# Fitting a nanobody to a charged helical surface

A surface that mixes charged side chains with small hydrophobic patches poses a chemical problem: a binder has to cover the greasy parts while replacing the water it strips from the polar ones. The target here was such a protein, from an Erysipelotrichaceae bacterium, annotated as "Transcriptional" and possibly a single domain of a larger chain. All structures and binding effects below were predicted by computation, and none was measured in an experiment.

Target: MKELIDALQQFLYLNRPSRNTGDLSVGERMVMMALSRHLPIDKKSMLPSELGIHLGLSRSAVTPLLNSLEAKNYLKREVNPHDRRQILIIPFSDKMNFHEKRQHQIEKNLSVLSMEEQKQLLDLIDKLNSYTTETRESNP

Starting nanobody: QVQLQESGGGLVQPGGSLRLSCAASGTSSSLYRMGWYRQAPGKERELVASINRYGLGLYAESVEGRFTISRDNVKNTLYLQMNSLKPEDTAMYYCRDFFSESWGQGTQVTVSS

Modelled complex:
């Protein structure tokens, strides 16, 4: 148990974002990385609801991150001209290129694992996340 | 090589219910995180629900409380139970396997008075 905890802490430290993006919080970086991973090449925007699903975050947790990122000029929000009830998150392309490079480096690092090892790791992380979600909801 | 086939769409009155299915083929492995997207004409495609392998479902606000995502890992089949349907739920519904990044062909849901 202690060895696994130490290994997890070392992994998080070694994979921390570089100082060159040090003006963003962890949550803000998670938002930009999710936009980098989940926006198709031909799509320029994402709905806040989709972002919340990908991050496993409520609207109340996502909104302050979007406000801060917009103030820092990482993204803008626009009303969909075809449905005024939809707010579209539009990241700026120069900010996306940096986070796309970070995404690619993570993918390269994970490729040291076989496909089967990647599936096993994903399965274990999903199990832990499901338990953590239950524990937080039970312990106010 | 994962192939996804949606079914169960159709025409339904407001307040009605539908159950969508998505059958996966082309793999012997269990699937991981899956989701349902929808797209209406003139709107952005939106993720409405996702579910991990252990049954943790996450929902868009617009469908929470009305839609339930579920899965059968033995059959490799994803489901979306849609209750209390509204005209704004009218869209083409797509199944996605996030790991393989595969999409289904879609099934039309039309909620019309």
């Amino acid at each position: 148990m202690k060895e696994l905890i130490d290994a997890l802490q070392q992994f998080l430290y070694l994979n921390r974002p570089s100082r060159n993006t040090g003006d963003l919080s962890v949550g803000e970086r998670m938002v930009m990385m999710a936009l980098s991973r989940h926006l198709p090449i031909d799509k320029k925007s994402m709905l806040p609801s989709e972002l919340g699903i990908h991050l496993g975050l409520s609207r109340s947790a996502v909104t302050p991150l979007l406000n801060s990122l917009e103030a820092k000029n990482y993204l803008k929000r626009e009303v969909n001209p075809h449905d005024r009830r939809q707010i579209l998150i539009i990241p700026f392309s120069d900010k996306m290129n940096f986070h796309e490079k970070r995404q690619h480096q993570i993918e390269k690092n994970l490729s040291v694992l076989s496909m089967e090892e990647q599936k096993q790791l994903l399965d274990l992380i999903d199990k832990l996340n499901s338990y953590t979600t239950e524990t937080r909801e039970s312990n106010p | 090589q994962v192939q996804l086939q949606e079914s169960g769409g159709g025409l339904v009155q407001p307040g009605g219910s539908l159950r969508l299915s998505c059958a996966a083929s082309g793999t012997s492995s269990s699937l991981y995180r899956m989701g349902w997207y929808r797209q209406a004409p003139g709107k952005e495609r939106e993720l409405v629900a996702s579910i991990n392998r252990y049954g943790l479902g996450l929902y868009a606000e617009s469908v929470e409380g009305r839609f339930t995502i579920s899965r059968d890992n033995v059959k490799n089949t994803l489901y979306l139970q849609m209750n209390s349907l509204k005209p704004e739920d009218t869209a083409m519904y797509y199944c996605r396997d996030f790991f393989s990044e595969s999409w289904g062909q879609g099934t039309q849901v039309t909620v019309s008075s």

Numbering runs sequentially along each chain, without an antibody scheme. In the starting model, the binder's CDR loops met the target helix carrying Lys119, Leu122, Asp123, Asp126, Lys127 and Ser130. Its framework reached the target's Glu50, Ile53, Arg59 and Asp83. Each round altered the current lead, initially this starting design.

## 1. S29L and Y59T

Introducing S29L and Y59T gave looser predicted binding, and the lead was unchanged. The binder's Ser29, in CDR1, had made no lasting contact, and Tyr59, in CDR2, had only grazed the target's Ile53. The variant could not be placed reliably, which such sparse contacts did not explain.

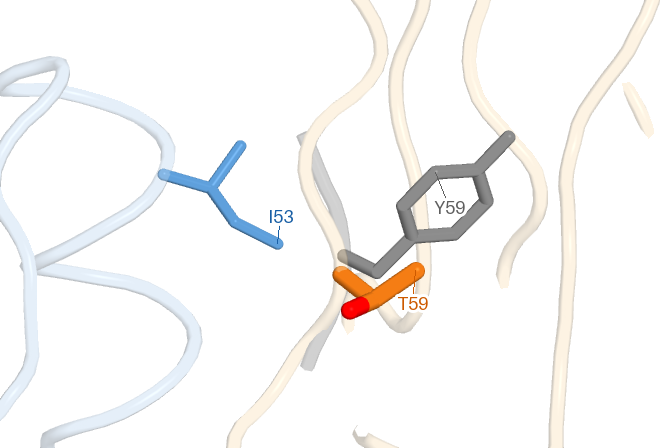
Y59T beside the target's Ile53, with the old side chain gray, the new one orange and target residues blue. Only one of the repeated predictions is pictured each time, with dashes for its possible hydrogen bonds; the text goes by what most predictions agree on, which may be fewer bonds.

## 2. Y54N and Y59I

The Y54N and Y59I variant performed worse than the current lead in the model and was dropped. In CDR2, Tyr54 had hydrogen-bonded to the target's Asp123 and lain against Asp126 and Lys127. Asparagine offers less packing surface, but no dependable pose emerged, and the loss of the ring at binder position 59 may also have mattered.

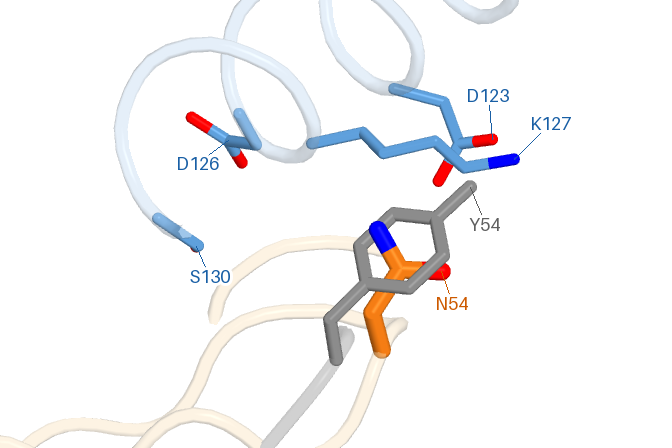
Y54N with the target's Asp123, Asp126, Lys127 and Ser130.

## 3. R33S and Y54R

With R33S and Y54R included, the binder was predicted to underperform the current lead, so neither was kept. Arg33, in CDR1, had formed a salt bridge with the target's Asp126, which serine cannot make. Arginine at binder position 54 might have suited the aspartates but could also have been repelled by the target's Lys127. The binding mode was too uncertain to tell.

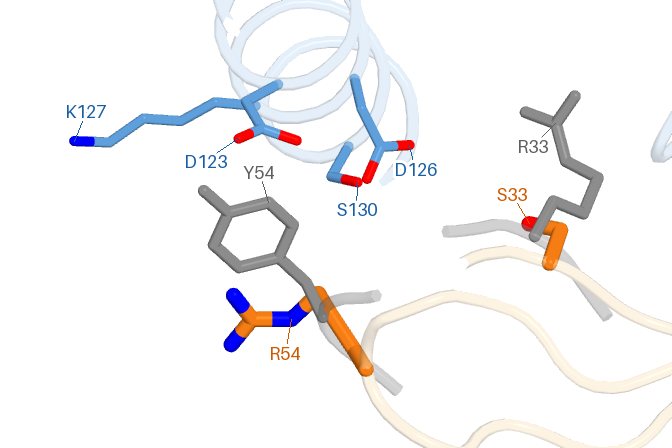
Y54R and R33S with the target's Asp123, Asp126, Lys127 and Ser130.

## 4. Y54F and F98A

Checked in silico, Y54F with F98A looked like a wash, and the lead stayed. The binder's Phe54 lost the hydrogen bond to the target's Asp123 but still packed there and against Asp126 and Lys127, suggesting that the ring mattered more than its hydroxyl. In CDR3, Phe98 had brushed the target's His54, whereas Ala98 brushed Leu122. The binder's Glu44 also picked up contact with the target's Lys43.

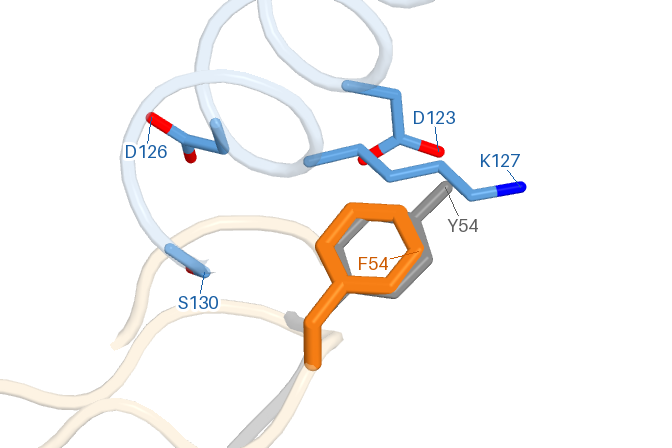
Y54F with the target's Asp123, Asp126, Lys127 and Ser130.

## 5. R33Q and N52S

R33Q and N52S together were expected to weaken the complex and were discarded. Glutamine removed the charge that had paired the binder's Arg33 with the target's Asp126. Serine shortened Asn52, the CDR2 residue that had rested on Asp126 and hydrogen-bonded to the target's Ser130. Either loss could explain why no convincing complex appeared.

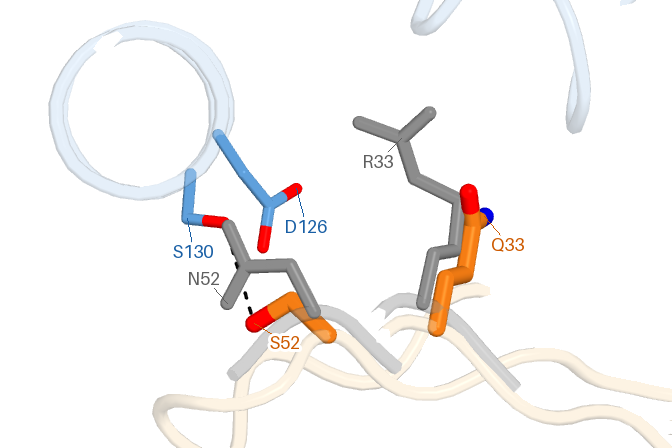
N52S and R33Q with the target's Asp126 and Ser130.

## 6. N52K and L56S

Introducing N52K and L56S loosened predicted binding, leaving the lead in place. Both CDR2 residues had touched the target's Ser130, Asn52 through a hydrogen bond and Leu56 through packing. A long cation and a small polar group may have been poor substitutes, though the pose was too doubtful to show how.

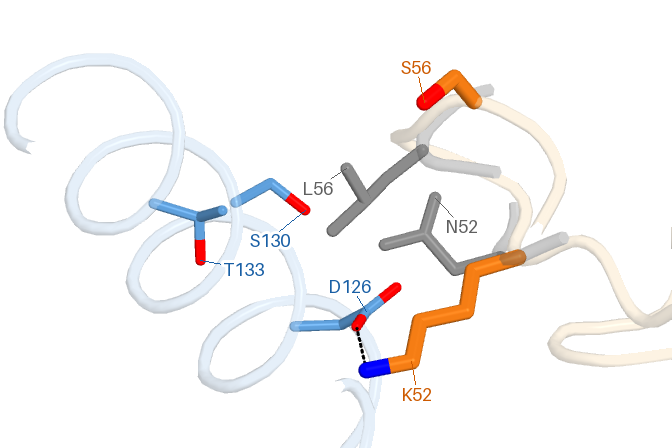
N52K and L56S with the target's Asp126, Ser130 and Thr133.

## 7. Y54H and L58F

The Y54H and L58F variant performed better in the model and became the current lead. The binder's His54 hydrogen-bonded to both the side chain and the backbone of the target's Asp123, while still packing against Asp126 and Lys127. Also in CDR2, Phe58 kept leucine's contact with the target's Ile53 and extended to Gly56, where the lack of a side chain can leave room for a flat ring.

The backbone of the binder's Leu47 gained a hydrogen bond to the target's Glu50, while the binder's Arg33 lost its salt bridge. Neither change could be credited alone.

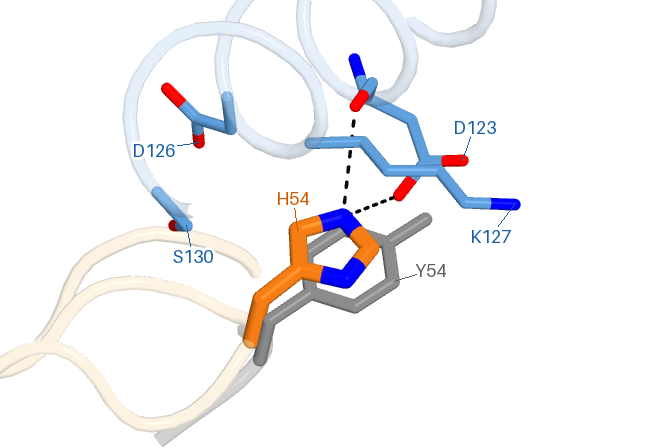
Y54H with the target's Asp123, Asp126, Lys127 and Ser130.

## 8. L56S and F98D

With L56S and F98D, the binder was predicted to fall far below the current lead, and both were rejected. In that lead, Leu56 had covered the target's Ser130 and Thr133, and Phe98 had rested on the target's His54. Trading both hydrophobic side chains for small polar ones plausibly cost packing, and the model found no trustworthy placement.

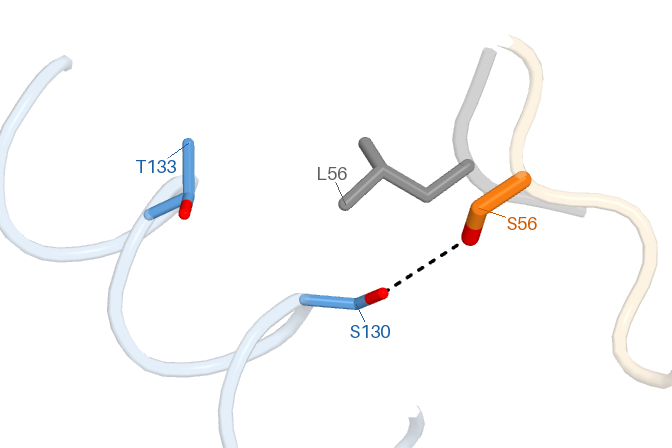
L56S with the target's Ser130 and Thr133.

## 9. N52R

Checked in silico, N52R looked like a large downgrade and was not kept. This lone change replaced the binder's hydrogen-bond partner for the target's Ser130, and no credible pose remained. Together with the serine and lysine variants, it suggested that the site needed asparagine's particular reach, and that a positive charge near the target's Asp126 was not enough.

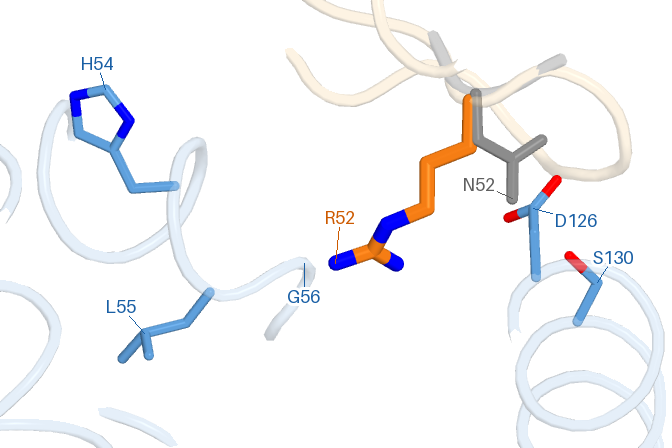
N52R with the target's His54, Leu55, Gly56, Asp126 and Ser130.

## 10. Y32L

Y32L was expected to strengthen the complex greatly and became the current lead. In CDR1, Tyr32 had packed against the target's Lys119 and Leu122, and Leu32 reached Asp123 as well. The binder's Ser29 and the backbone of Ser30 now hydrogen-bonded to Lys119, and Arg33 regained its salt bridge with the target's Asp126.

The smaller side chain probably let the loop settle closer to the helix. The gain came even though CDR3 lost contacts, Phe98 with the target's His54 and Phe99 with Leu122.

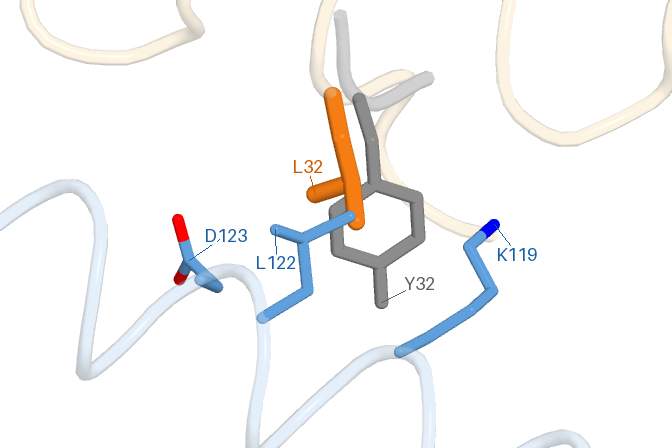
Y32L with the target's Lys119, Leu122 and Asp123.

## 11. H54K and F58E

Introducing H54K and F58E gave much looser predicted binding, so the lead stood. Lysine replaced the binder ring that had hydrogen-bonded to the target's Asp123 and packed beside Lys127. Glutamate put a charge where the binder's Phe58 had covered the target's Ile53 and Gly56. Both looked like chemical mismatches, but without a reliable pose that remained an inference.

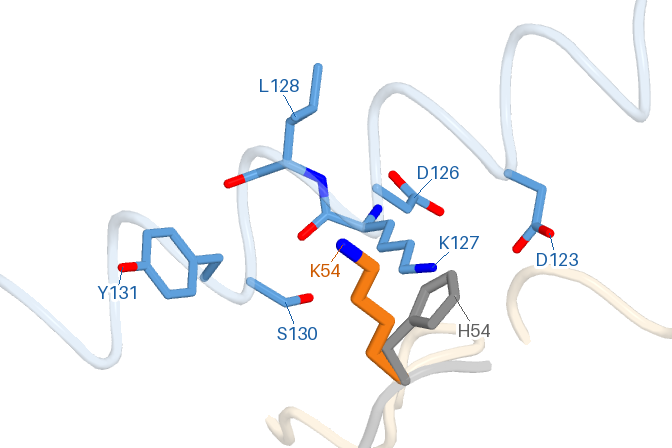
H54K, laid onto the earlier design's pose, with the target's Asp123, Asp126, Lys127, Leu128, Ser130 and Tyr131.

## 12. L56P and Y59K

The L56P and Y59K variant performed far worse than the current lead in the model and was set aside. Neither new residue held a contact, whereas Leu56 had packed on the target's Ser130 and Thr133 and Tyr59 had skimmed Ile53. The binder's Asn52 also lost Ser130, its Phe58 lost the target's Gly56, and its Leu47 lost the target's His54. Proline's restricted backbone may have distorted CDR2, although the lysine could have contributed.

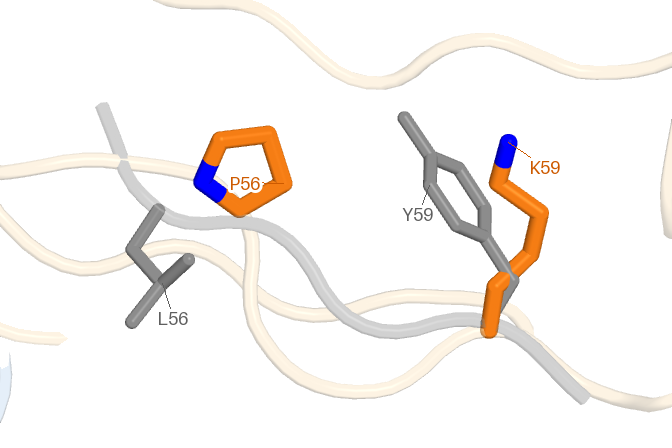
L56P and Y59K, with the old binder laid onto the new pose and no target residue near enough to draw.

## 13. L32M and R53L

With L32M and R53L included, the binder was predicted to trail the current lead, and neither was retained. Met32 kept the target's Lys119 and Leu122 but not Asp123, and the hydrogen bonds from the binder's Ser29 and Ser30 disappeared. In CDR2, Leu53 gave up arginine's salt bridge to Asp123 for packing on the target's Leu122, Asp123 and Asp126, plus a backbone hydrogen bond to Asp126. The added packing apparently did not repay the lost polar pairings.

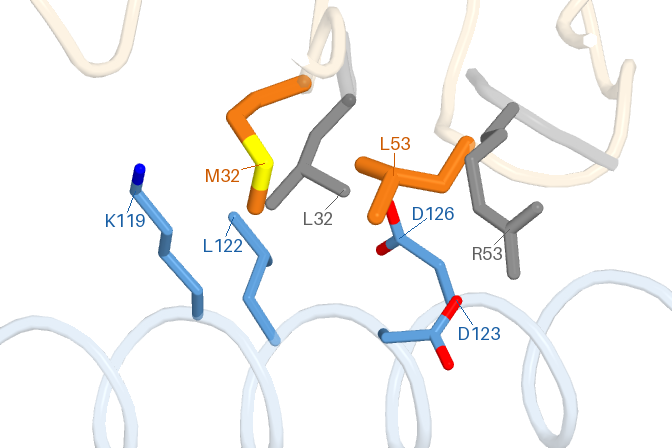
L32M and R53L with the target's Lys119, Leu122, Asp123 and Asp126.

## 14. L32Y and L56G

Checked in silico, L32Y with L56G looked like a steep downgrade and was abandoned. The first change undid the favorable round 10 substitution beside the target's Lys119, Leu122 and Asp123. The second removed the binder side chain covering the target's Ser130 and Thr133. The variant's position was unresolved, and the reversion alone might have accounted for the drop.

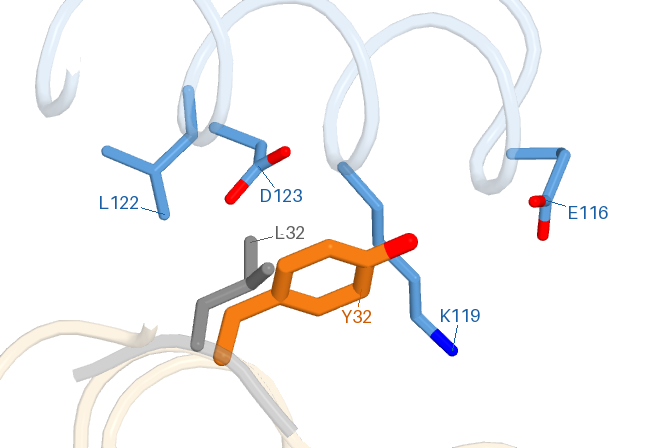
L32Y with the target's Glu116, Lys119, Leu122 and Asp123.

## 15. Y59F and F99W

Y59F and F99W were expected to strengthen the complex, and the pair became the current lead. In CDR3, Trp99 kept phenylalanine's packing against the target's Met115, Gln118 and Lys119 and recovered Leu122, consistent with a larger ring spanning more of that patch. The binder's Phe59, like the tyrosine, only grazed the target's Ile53.

Elsewhere, the binder's Glu61 gained packing against the target's Arg59, and its Leu47 left the target's His54. The contacts pointed toward tryptophan as the source of the gain, but it was never tested alone.

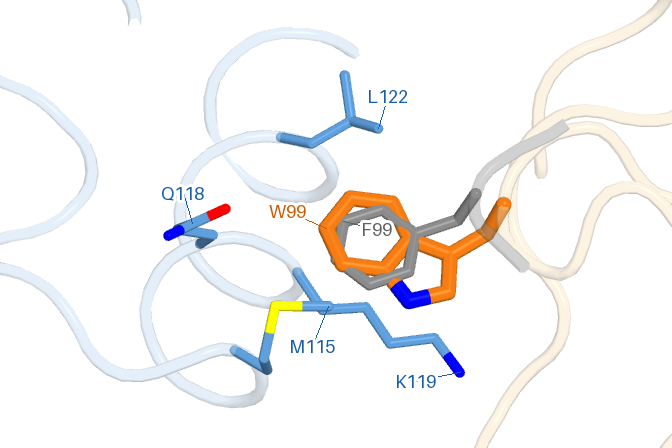
F99W with the target's Met115, Gln118, Lys119 and Leu122.

## 16. S50G and H54Y

Introducing S50G and H54Y loosened predicted binding sharply, and the lead was retained. The binder's Tyr54 still hydrogen-bonded to the side chain of the target's Asp123 but lacked histidine's bond to its backbone. Gly50, in CDR2, touched the target's Ile53 as lightly as serine had, and the binder's Glu46 lost the target's Leu47. The result fitted a preference for histidine, though glycine may also have made the loop too flexible.

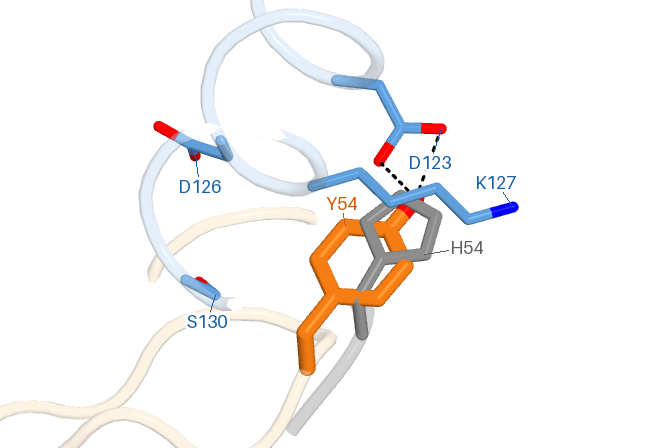
H54Y with the target's Asp123, Asp126, Lys127 and Ser130.

## 17. S29G and R53P

The S29G and R53P variant performed far worse than the current lead in the model and was not adopted. The binder's Gly29 could not reproduce serine's hydrogen bond to the target's Lys119. Pro53 leaned on the target's Asp126 instead of forming a salt bridge with Asp123. Framework contacts shifted too, but the loss of these polar links offered the simplest explanation.

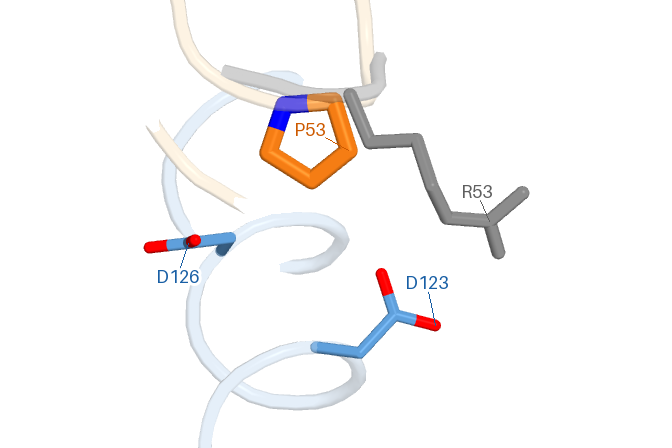
R53P with the target's Asp123 and Asp126.

## The final design

The best design overall was the round 15 lead, carrying Y32L, Y54H, L58F, Y59F and F99W. It was predicted to bind far better than the start, with moderate confidence in the modelled interface.

Final nanobody: QVQLQESGGGLVQPGGSLRLSCAASGTSSSLLRMGWYRQAPGKERELVASINRHGLGFFAESVEGRFTISRDNVKNTLYLQMNSLKPEDTAMYYCRDFWSESWGQGTQVTVSS

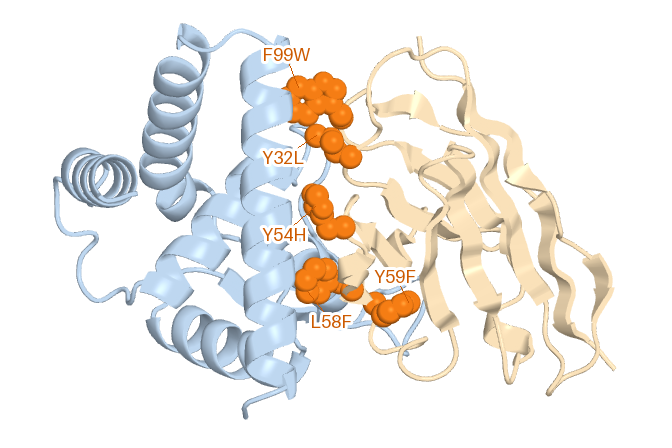
The whole final complex, with the target pale blue, the binder pale orange and side chains that differ from the start as orange spheres.

## What this target wants

The predictions favored a close fit along the target helix from Met115 to Thr133. The clearest single-change evidence supported leucine over tyrosine at binder position 32, against the target's Lys119 and Leu122, and asparagine over arginine at position 52, facing the target's Ser130.

The remaining preferences rested on paired changes. The models favored the binder's Arg33 and Arg53 opposite the target's Asp126 and Asp123, a ring at position 54 (preferably histidine), and Ser29 hydrogen-bonding to the target's Lys119. For packing, they favored the binder's Leu56 over the target's Ser130 and Thr133, Phe58 over Ile53 and Gly56, and Trp99 over the patch from Met115 to Leu122. The framework's Lys43, Glu44 and Glu61 formed salt bridges with the target's Asp83, Lys43 and Arg59, but were never varied.

The predictions argued against long cations at binder positions 52 and 54, removing either arginine, shrinking Leu56, losing the ring at 59, placing acids at 58 or 98, and introducing proline or glycine at the CDR2 positions tried.